Q: The target is a metal-binding protein from a Rhodobacterales bacterium, possibly one domain of it: MNRRKFIFSTILTSFFFGFKTHSKELIPIHVYKDPNCGCCKKWINILNKKGFKATSEDMYSSELVQFKIKNKIPVNMVSCHTARVHEYIIEGHVPPEDIISLIDKKINAVGLAVPEMPYGSPGMGPEEKREAYDVFLVKKDGTTKVFNSYDAKG

The starting binder is a nanobody: QVQLQESGGGLVQAGGSLRLSCAASGTDFDFINMGWYRQAPGKQREWVAGINILELTSYADFVKGRFTISRDNAKNTVFLQMNSLKPEDTAVYYCNRLRESPTGSKEPWGKGTQVTVSS

Here is the predicted structure of the unmutated complex.
Amino acid sequence: MNRRKFIFSTILTSFFFGFKTHSKELIPIHVYKDPNCGCCKKWINILNKKGFKATSEDMYSSELVQFKIKNKIPVNMVSCHTARVHEYIIEGHVPPEDIISLIDKKINAVGLAVPEMPYGSPGMGPEEKREAYDVFLVKKDGTTKVFNSYDAKG
Amino acid sequence: QVQLQESGGGLVQAGGSLRLSCAASGTDFDFINMGWYRQAPGKQREWVAGINILELTSYADFVKGRFTISRDNAKNTVFLQMNSLKPEDTAVYYCNRLRESPTGSKEPWGKGTQVTVSS
């Protein structure tokens, strides 16, 4: 019994030391947006608080639309901004946790989308009053499926 | 709650034109996608046209080339310009939010606006 407690205590200590020696680097993400997009800026701020290193560049309407088409974002998935993280495209107000989940699972896809600008999605007003919305996986063949769901709060 | 008011319908001869309007209230109109739908007597409501928040448009095959959807975000209004009207276009026309998400409540329908195309 005492040897097991000592071994468990040693293992736990080594486990904590091992975690502390693995630095968690911020995830680089680059955001393409209209210069006057206030909700896009709020989304960027949320990302920076959630383990991302966000950068952005401005694109005007027609350039941004062409960028979305080039990156295989379906018309029905379009939102106000587009981001690139690793090999993925992120369309709209996608929760940071879903982006991290996509990356960790290494899913073979175009990326994630939240179409429109749903009230209470990240950067779109208070989360505690959100309307219901879904996060979609955008597949390489241009089809989509639900990746995660957020019920209305009120 | 989104509230929708359609207008601009009427009686028109085949080959004629009408412009429908839809005033939206109770939401930030700039943040939502909009569509036009129609329902003929005894038929299910069908999608006609859509316009997203970046003004990209889409159309059902049966109206492509004849109808044009547009929006004016300053007036919270979506439009449907209908040209080369056919008797088959006779229906009540509705606007609504064009929503991809299966999660959440549907927006209530307006009363619609009647379009009648005579031979």
């Amino acid at each position: 019994m005492n040897r097991r407690k000592f071994i468990f205590s040693t293992i736990l200590t080594s486990f904590f030391f091992g975690f502390k020696t693995h630095s968690k680097e911020l995830i680089p993400i680059h955001v393409y947006k209209d210069p006057n997009c206030g909700c896009c800026k709020k989304w960027i701020n949320i990302l920076n608080k959630k383990g991302f290193k966000a950068t952005s560049e401005d694109m005007y309407s027609s350039e941004l639309v062409q960028f979305k088409i080039k990156n295989k974002i379906p018309v029905n998935m379009v939102s106000c901004h587009t981001a690139r993280v690793h090999e993925y495209i992120i369309e709209g107000h996608v929760p940071p946790e879903d982006i991290i989940s996509l990356i960790d699972k290494k899913i073979n896809a175009v990326g994630l989308a939240v179409p429109e600008m749903p009230y209470g999605s990240p950067g779109m007003g208070p989360e505690e009053k959100r309307e219901a919305y879904d996060v979609f996986l955008v597949k390489k063949d241009g089809t989509t499926k639900v990746f995660n769901s957020y019920d209305a709060k009120g | 709650q989104v509230q929708l008011q359609e207008s601009g319908g009427g009686l028109v001869q085949a080959g004629g034109s009408l412009r429908l309007s839809c005033a939206a209230s109770g939401t930030d109109f700039d943040f939502i996608n909009m569509g036009w739908y129609r329902q003929a007597p005894g038929k299910q409501r069908e999608w006609v046209a859509g316009i997203n928040i970046l003004e990209l448009t889409s159309y059902a095959d049966f109206v492509k080339g004849r109808f044009t959807i547009s929006r004016d975000n300053a007036k919270n209004t979506v439009f449907l310009q209908m040209n080369s009207l056919k008797p088959e276009d006779t229906a009540v026309y509705y606007c609504n939010r064009l929503r991809e998400s299966p999660t959440g409540s549907k927006e209530p329908w307006g009363k619609g606006t009647q379009v009648t195309v005579s031979s």

What is the site like?

A: It spans helices, loops and strands, including target V65, V75 to C80, E116, M117, D134 and F136. Numbering is sequential along each chain, not an antibody scheme. All structures and binding changes here are computed, not measured.

Q: Does binder mutant L56Y/R97W/R99L match, exceed or fall short of the starting design, our reference?

A: It is predicted to fall far short. In the reference, binder L56 rests on target V65, R97 forms salt bridges with target E116 and E131, and R99 with E131. The mutant cannot be placed reliably, so blaming the lost charges is only an inference.

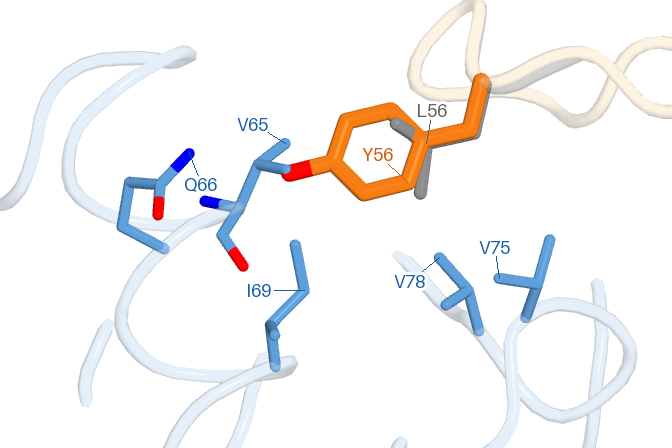
L56Y overlaid on the reference pose near target V65, I69 and V78, with the old side chain gray, the new orange and target residues blue. Dashes in these pictures mark polar contacts in a single prediction; a bond that most other predictions lack is treated as absent in the text.

Q: Would F31S/P102T make the binder better?

A: Probably not; it looks worse. In CDR1, serine keeps F31's backbone hydrogen bond to target M117 but loses target M124. In CDR3, T102 trades packing on target V146 for hydrogen bonds to D134, while its neighbours lose some of theirs.

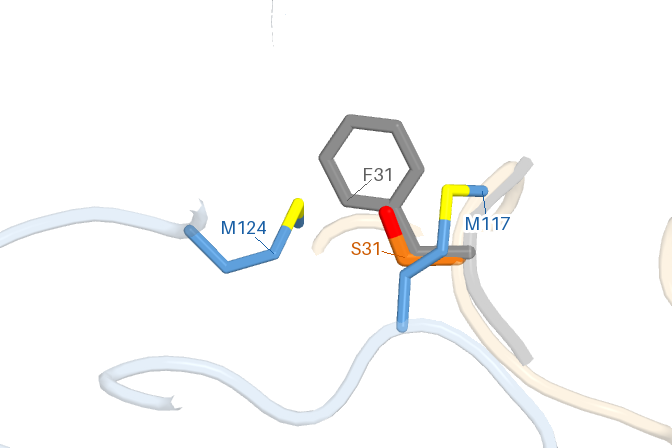
F31S beside target M117 and M124.

Q: Is E100T/S101T expected to enhance or reduce affinity?

A: It is expected to reduce it. Binder E100 hydrogen-bonds to target N76 and lies against M77 and F136, whereas threonine only grazes N76 and F136. Binder position 101 loses its hydrogen bonds to target D134, and R99 its salt bridge.

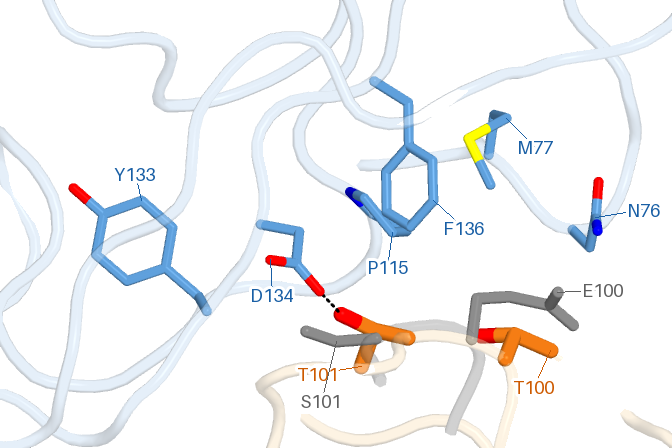
E100T/S101T near target N76, M77, D134 and F136.

Q: What would you expect from R99M/G104L?

A: Much weaker binding, likely. Methionine cannot replace R99's salt bridge to target E131, and leucine adds bulk where glycine skims target A132. No dependable pose emerges to show which matters.

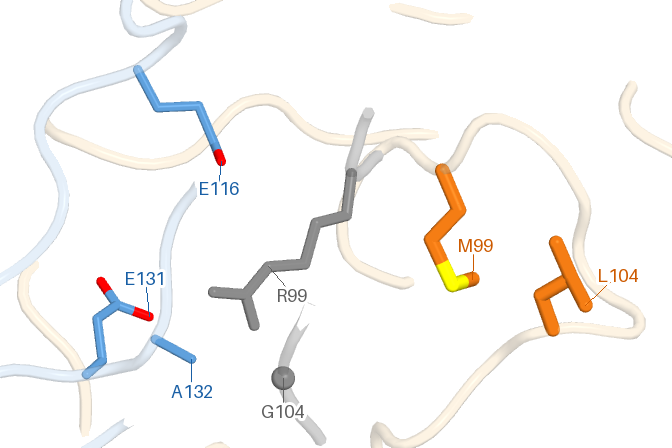
R99M/G104L overlaid on the reference pose near target E116, E131 and A132.

Q: Gain, loss or no change from D30E/I53V/L54Y?

A: A large predicted loss. In the reference's CDR2, I53 sits against target S79, C80, E116 and M117, and L54 against V65, K68 and V78; binder D30 hardly reaches M117. Resizing the CDR2 pair may spoil the fit, but the new contacts are uncertain.

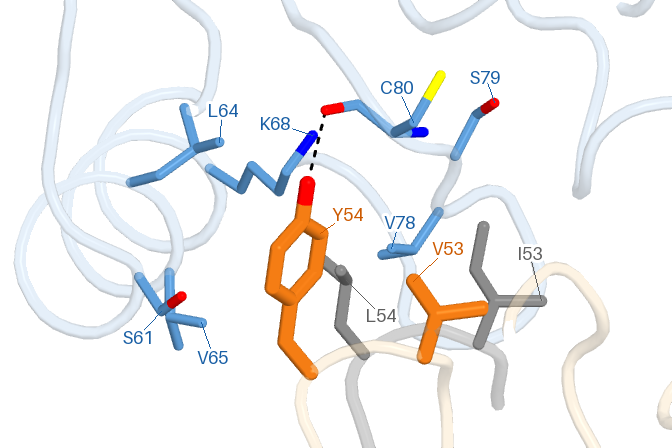
I53V/L54Y near target V65, K68, V78 and C80.

Q: Is binding preserved, improved or reduced following I53Q/R99P?

A: Sharply reduced, in the prediction, with no trustworthy pose. Glutamine makes a hydrophobic contact near target C80 polar, while proline removes the bridge to target E131 and constrains CDR3. Either could be responsible.

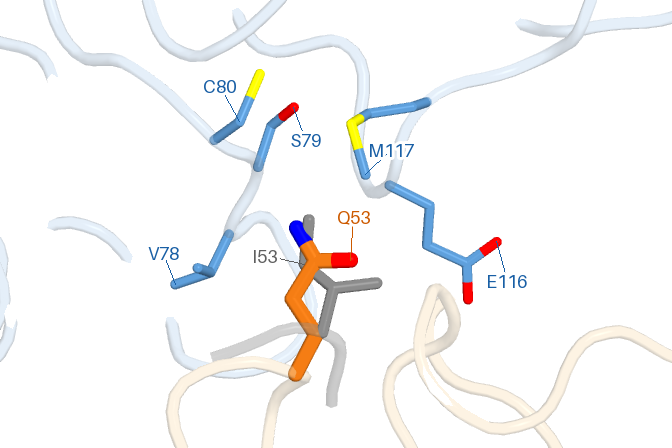
I53Q near target S79, C80 and M117.

Q: Does I32L/L54P retain the reference's binding?

A: It is predicted to fall far short. Binder I32 only brushes target E116, while proline may distort CDR2 where L54 meets target V65 and K68. The mutant's placement is too uncertain to confirm that.

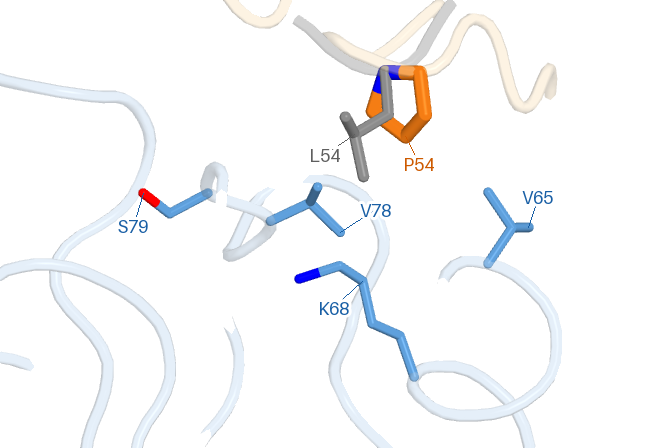
L54P near target V65, K68 and V78.

Q: Would F31I alone make the binder better?

A: Probably not; it looks far worse. Isoleucine still touches target M117, but the backbone hydrogen bond and the contact with target M124 disappear. In this pose, the ring seems to help seat CDR1.

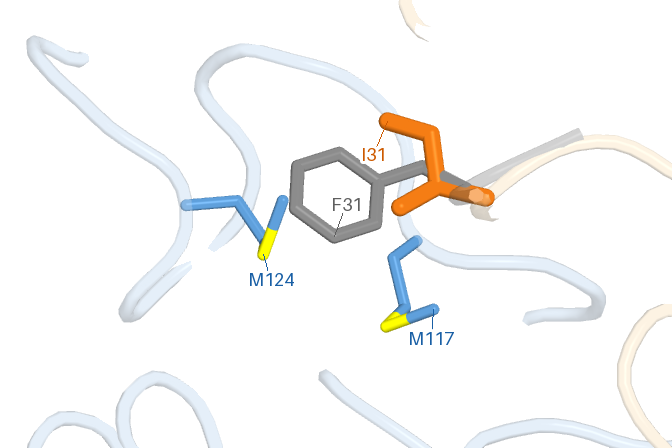
F31I beside target M117 and M124.

Q: Should L56F/R97L/S101M enhance or reduce affinity?

A: It is expected to reduce it greatly. The edits enlarge the side chain on target V65 and remove groups that bond to target E116, E131 and D134. Losing partners for those acids is a plausible cause, though no reliable pose shows it.

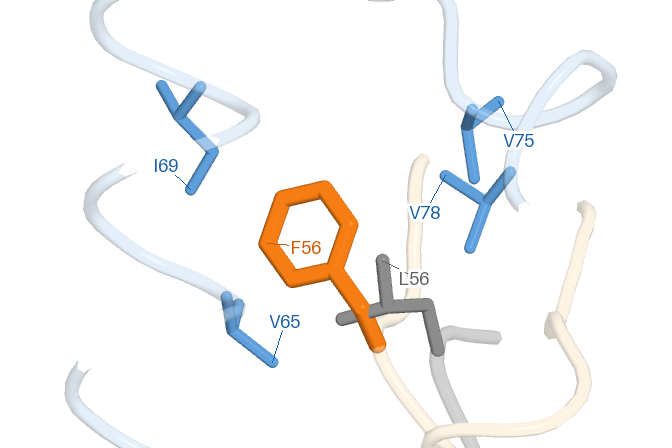
L56F near target V65, I69, V75 and V78.

Q: What would you expect from F31W/N52V?

A: Probably much weaker binding. Tryptophan keeps F31's contacts, while valine swaps N52's hydrogen bond to the target V75 backbone for packing. Binder L54 loses target V78 and gains L64. These modest changes do not readily explain the drop.

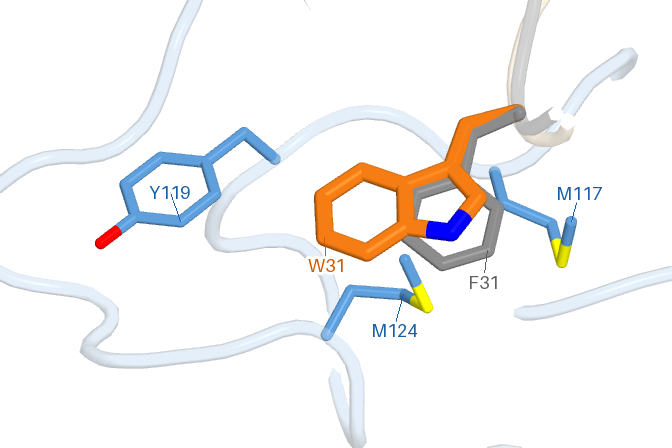
F31W beside target M117, Y119 and M124.

Q: Gain, loss or no change from I32R/E100T?

A: A predicted gain, and this becomes the reference. Where isoleucine made almost no contact, R32 hydrogen-bonds to the target M117 backbone and bridges to E131, which binder R99 releases. T100 again keeps only faint contacts, so arginine is the likelier contributor, though no mutant isolates it.

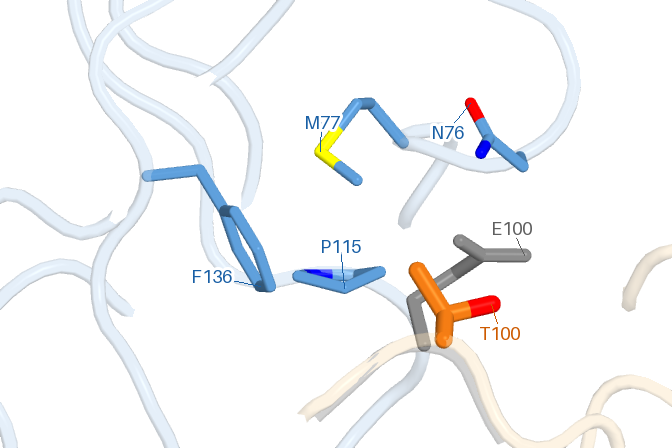
E100T near target N76, M77, P115 and F136.

Q: Is binding preserved, improved or reduced following N52A?

A: Improved, as modelled, and the edit is carried forward. Alanine gives up the hydrogen bond to target V75 but stays against V78, and the pose shifts. Binder R32 switches from target E131 to E116, binder N33 gains a hydrogen bond to the V78 backbone, and F31 leaves target M124. The smaller side chain may allow this reseating.

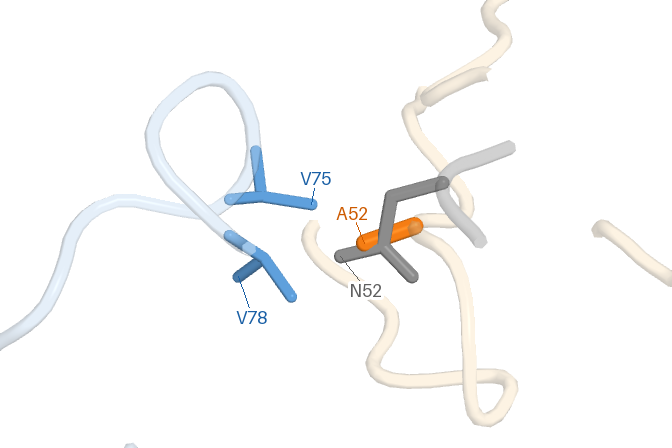
N52A beside target V75 and V78.

Q: Does L54I/K106R retain, exceed or fall short of that reference's binding?

A: It is predicted to retain it, and the reference stays. Binder position 54 exchanges target L64 for V65, K68 and V78, apparently an even trade. Neither side chain at 106 makes a lasting contact.

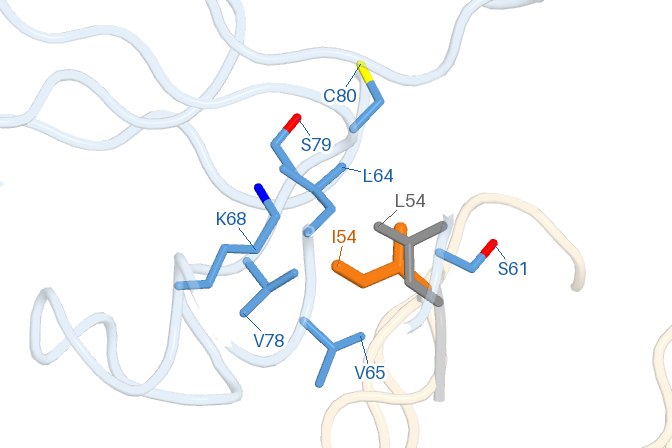
L54I near target L64, V65, K68 and V78.

Q: Would E107G make the binder better?

A: Probably not; it looks unchanged and is not kept. This CDR3 position has no consistent target contact as either glutamate or glycine.

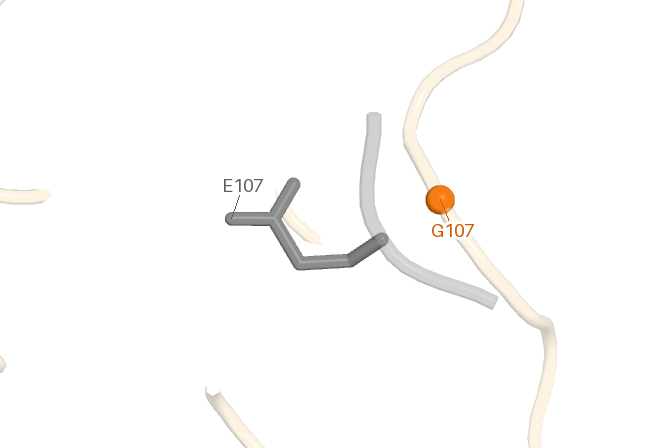
E107G, with no target residue close enough to draw.

Q: Is N33Q/G50D/I53F expected to enhance or reduce affinity?

A: A large reduction is expected. Q33 keeps asparagine's contacts, D50 loses a faint touch on target V75, and F53 adds target V78 and M117. However, CDR3 loses contacts with target V75, N76 and P115, suggesting that the added bulk or charge displaces it.

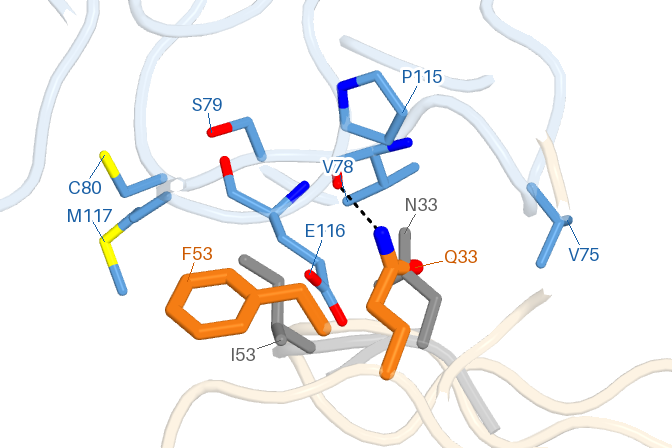
N33Q/I53F near target V78, C80, E116 and M117.

Q: What would you expect from N33Y/L98S?

A: Far weaker binding, likely. Tyrosine reaches target N76 but forfeits the hydrogen bond to the V78 backbone. Serine loses L98's packing against target V75 and N76. Both losses may matter.

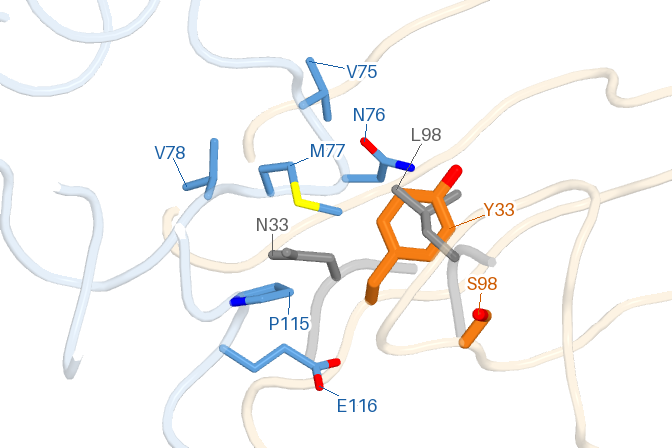
N33Y/L98S near target V75, N76, V78 and E116.

Q: Gain, loss or no change from I53Y/L54F/L98T?

A: A large computed loss. Y53 trades target S79 for M117, and F54 spreads along the target helix from S61 to K68. But T98 scarcely reaches target N76, and binder R99 and T100 lose contacts too. Extra CDR2 packing apparently cannot offset a loosened CDR3.

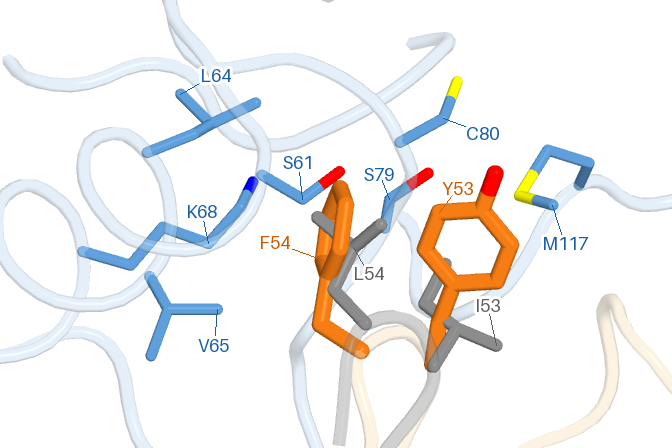
I53Y/L54F near target L64, K68, C80 and M117.

Q: Is binding preserved, improved or reduced following F31I/L56M/S58A?

A: It is predicted to improve, and all three edits are kept. The contacts hardly explain why: I31 stays on target M117, A58 stays on V75, and M56 keeps V65, K68, I69 and V78 while losing V75. F31I may be tolerable now because the ring had already left target M124.

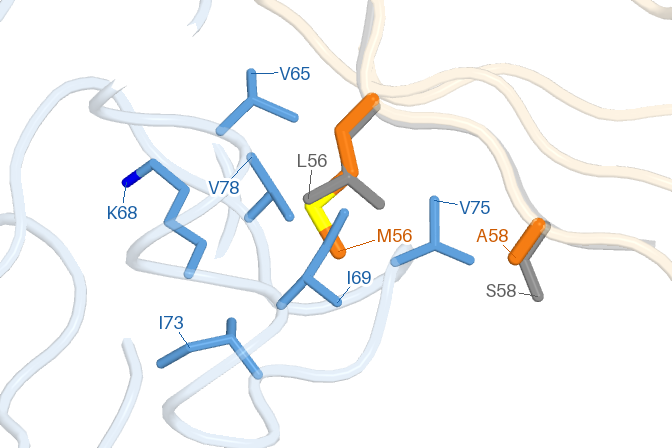
L56M/S58A near target V65, K68, I69, V75 and V78.

Q: Which design is best overall?

A: The one carrying F31I/I32R/N52A/L56M/S58A/E100T, predicted to bind far better than the start, with a confidently modelled interface: QVQLQESGGGLVQAGGSLRLSCAASGTDFDIRNMGWYRQAPGKQREWVAGIAILEMTAYADFVKGRFTISRDNAKNTVFLQMNSLKPEDTAVYYCNRLRTSPTGSKEPWGKGTQVTVSS

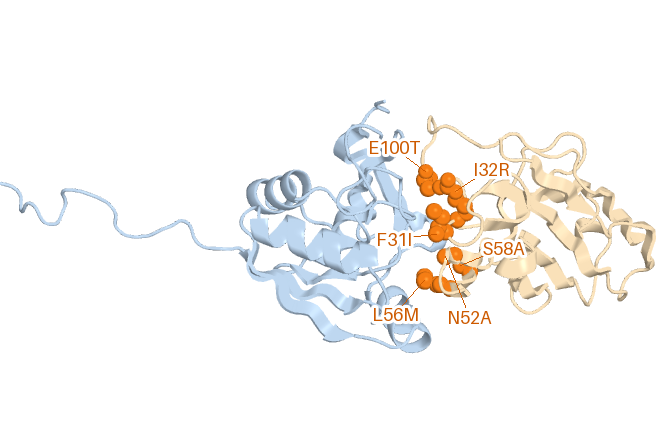
The final complex, with the target pale blue, the binder pale orange and changed side chains as orange spheres.

Q: What does this target want from a binder?

A: The predictions favor arginines at binder 32 and 97 to pair with target E116, and asparagine at 33 to bond to the V78 backbone. They favor a small residue at 52 and nonaromatic hydrophobic packing around it: I53 on target S79, C80 and M117, L54 on L64, M56 on V65 and I69, and A58 on V75. In CDR3, L98 covers target V75, the R99 backbone bonds to N76, and T100 and S101 meet F136.

They disfavor mutants with aromatics at binder 53, 54 or 56, small polar residues at 98, or replacements for R97 or R99, although those edits all come in combinations. Preferences can also depend on the rest of the design, so an edit such as F31I is worth revisiting once the pose moves.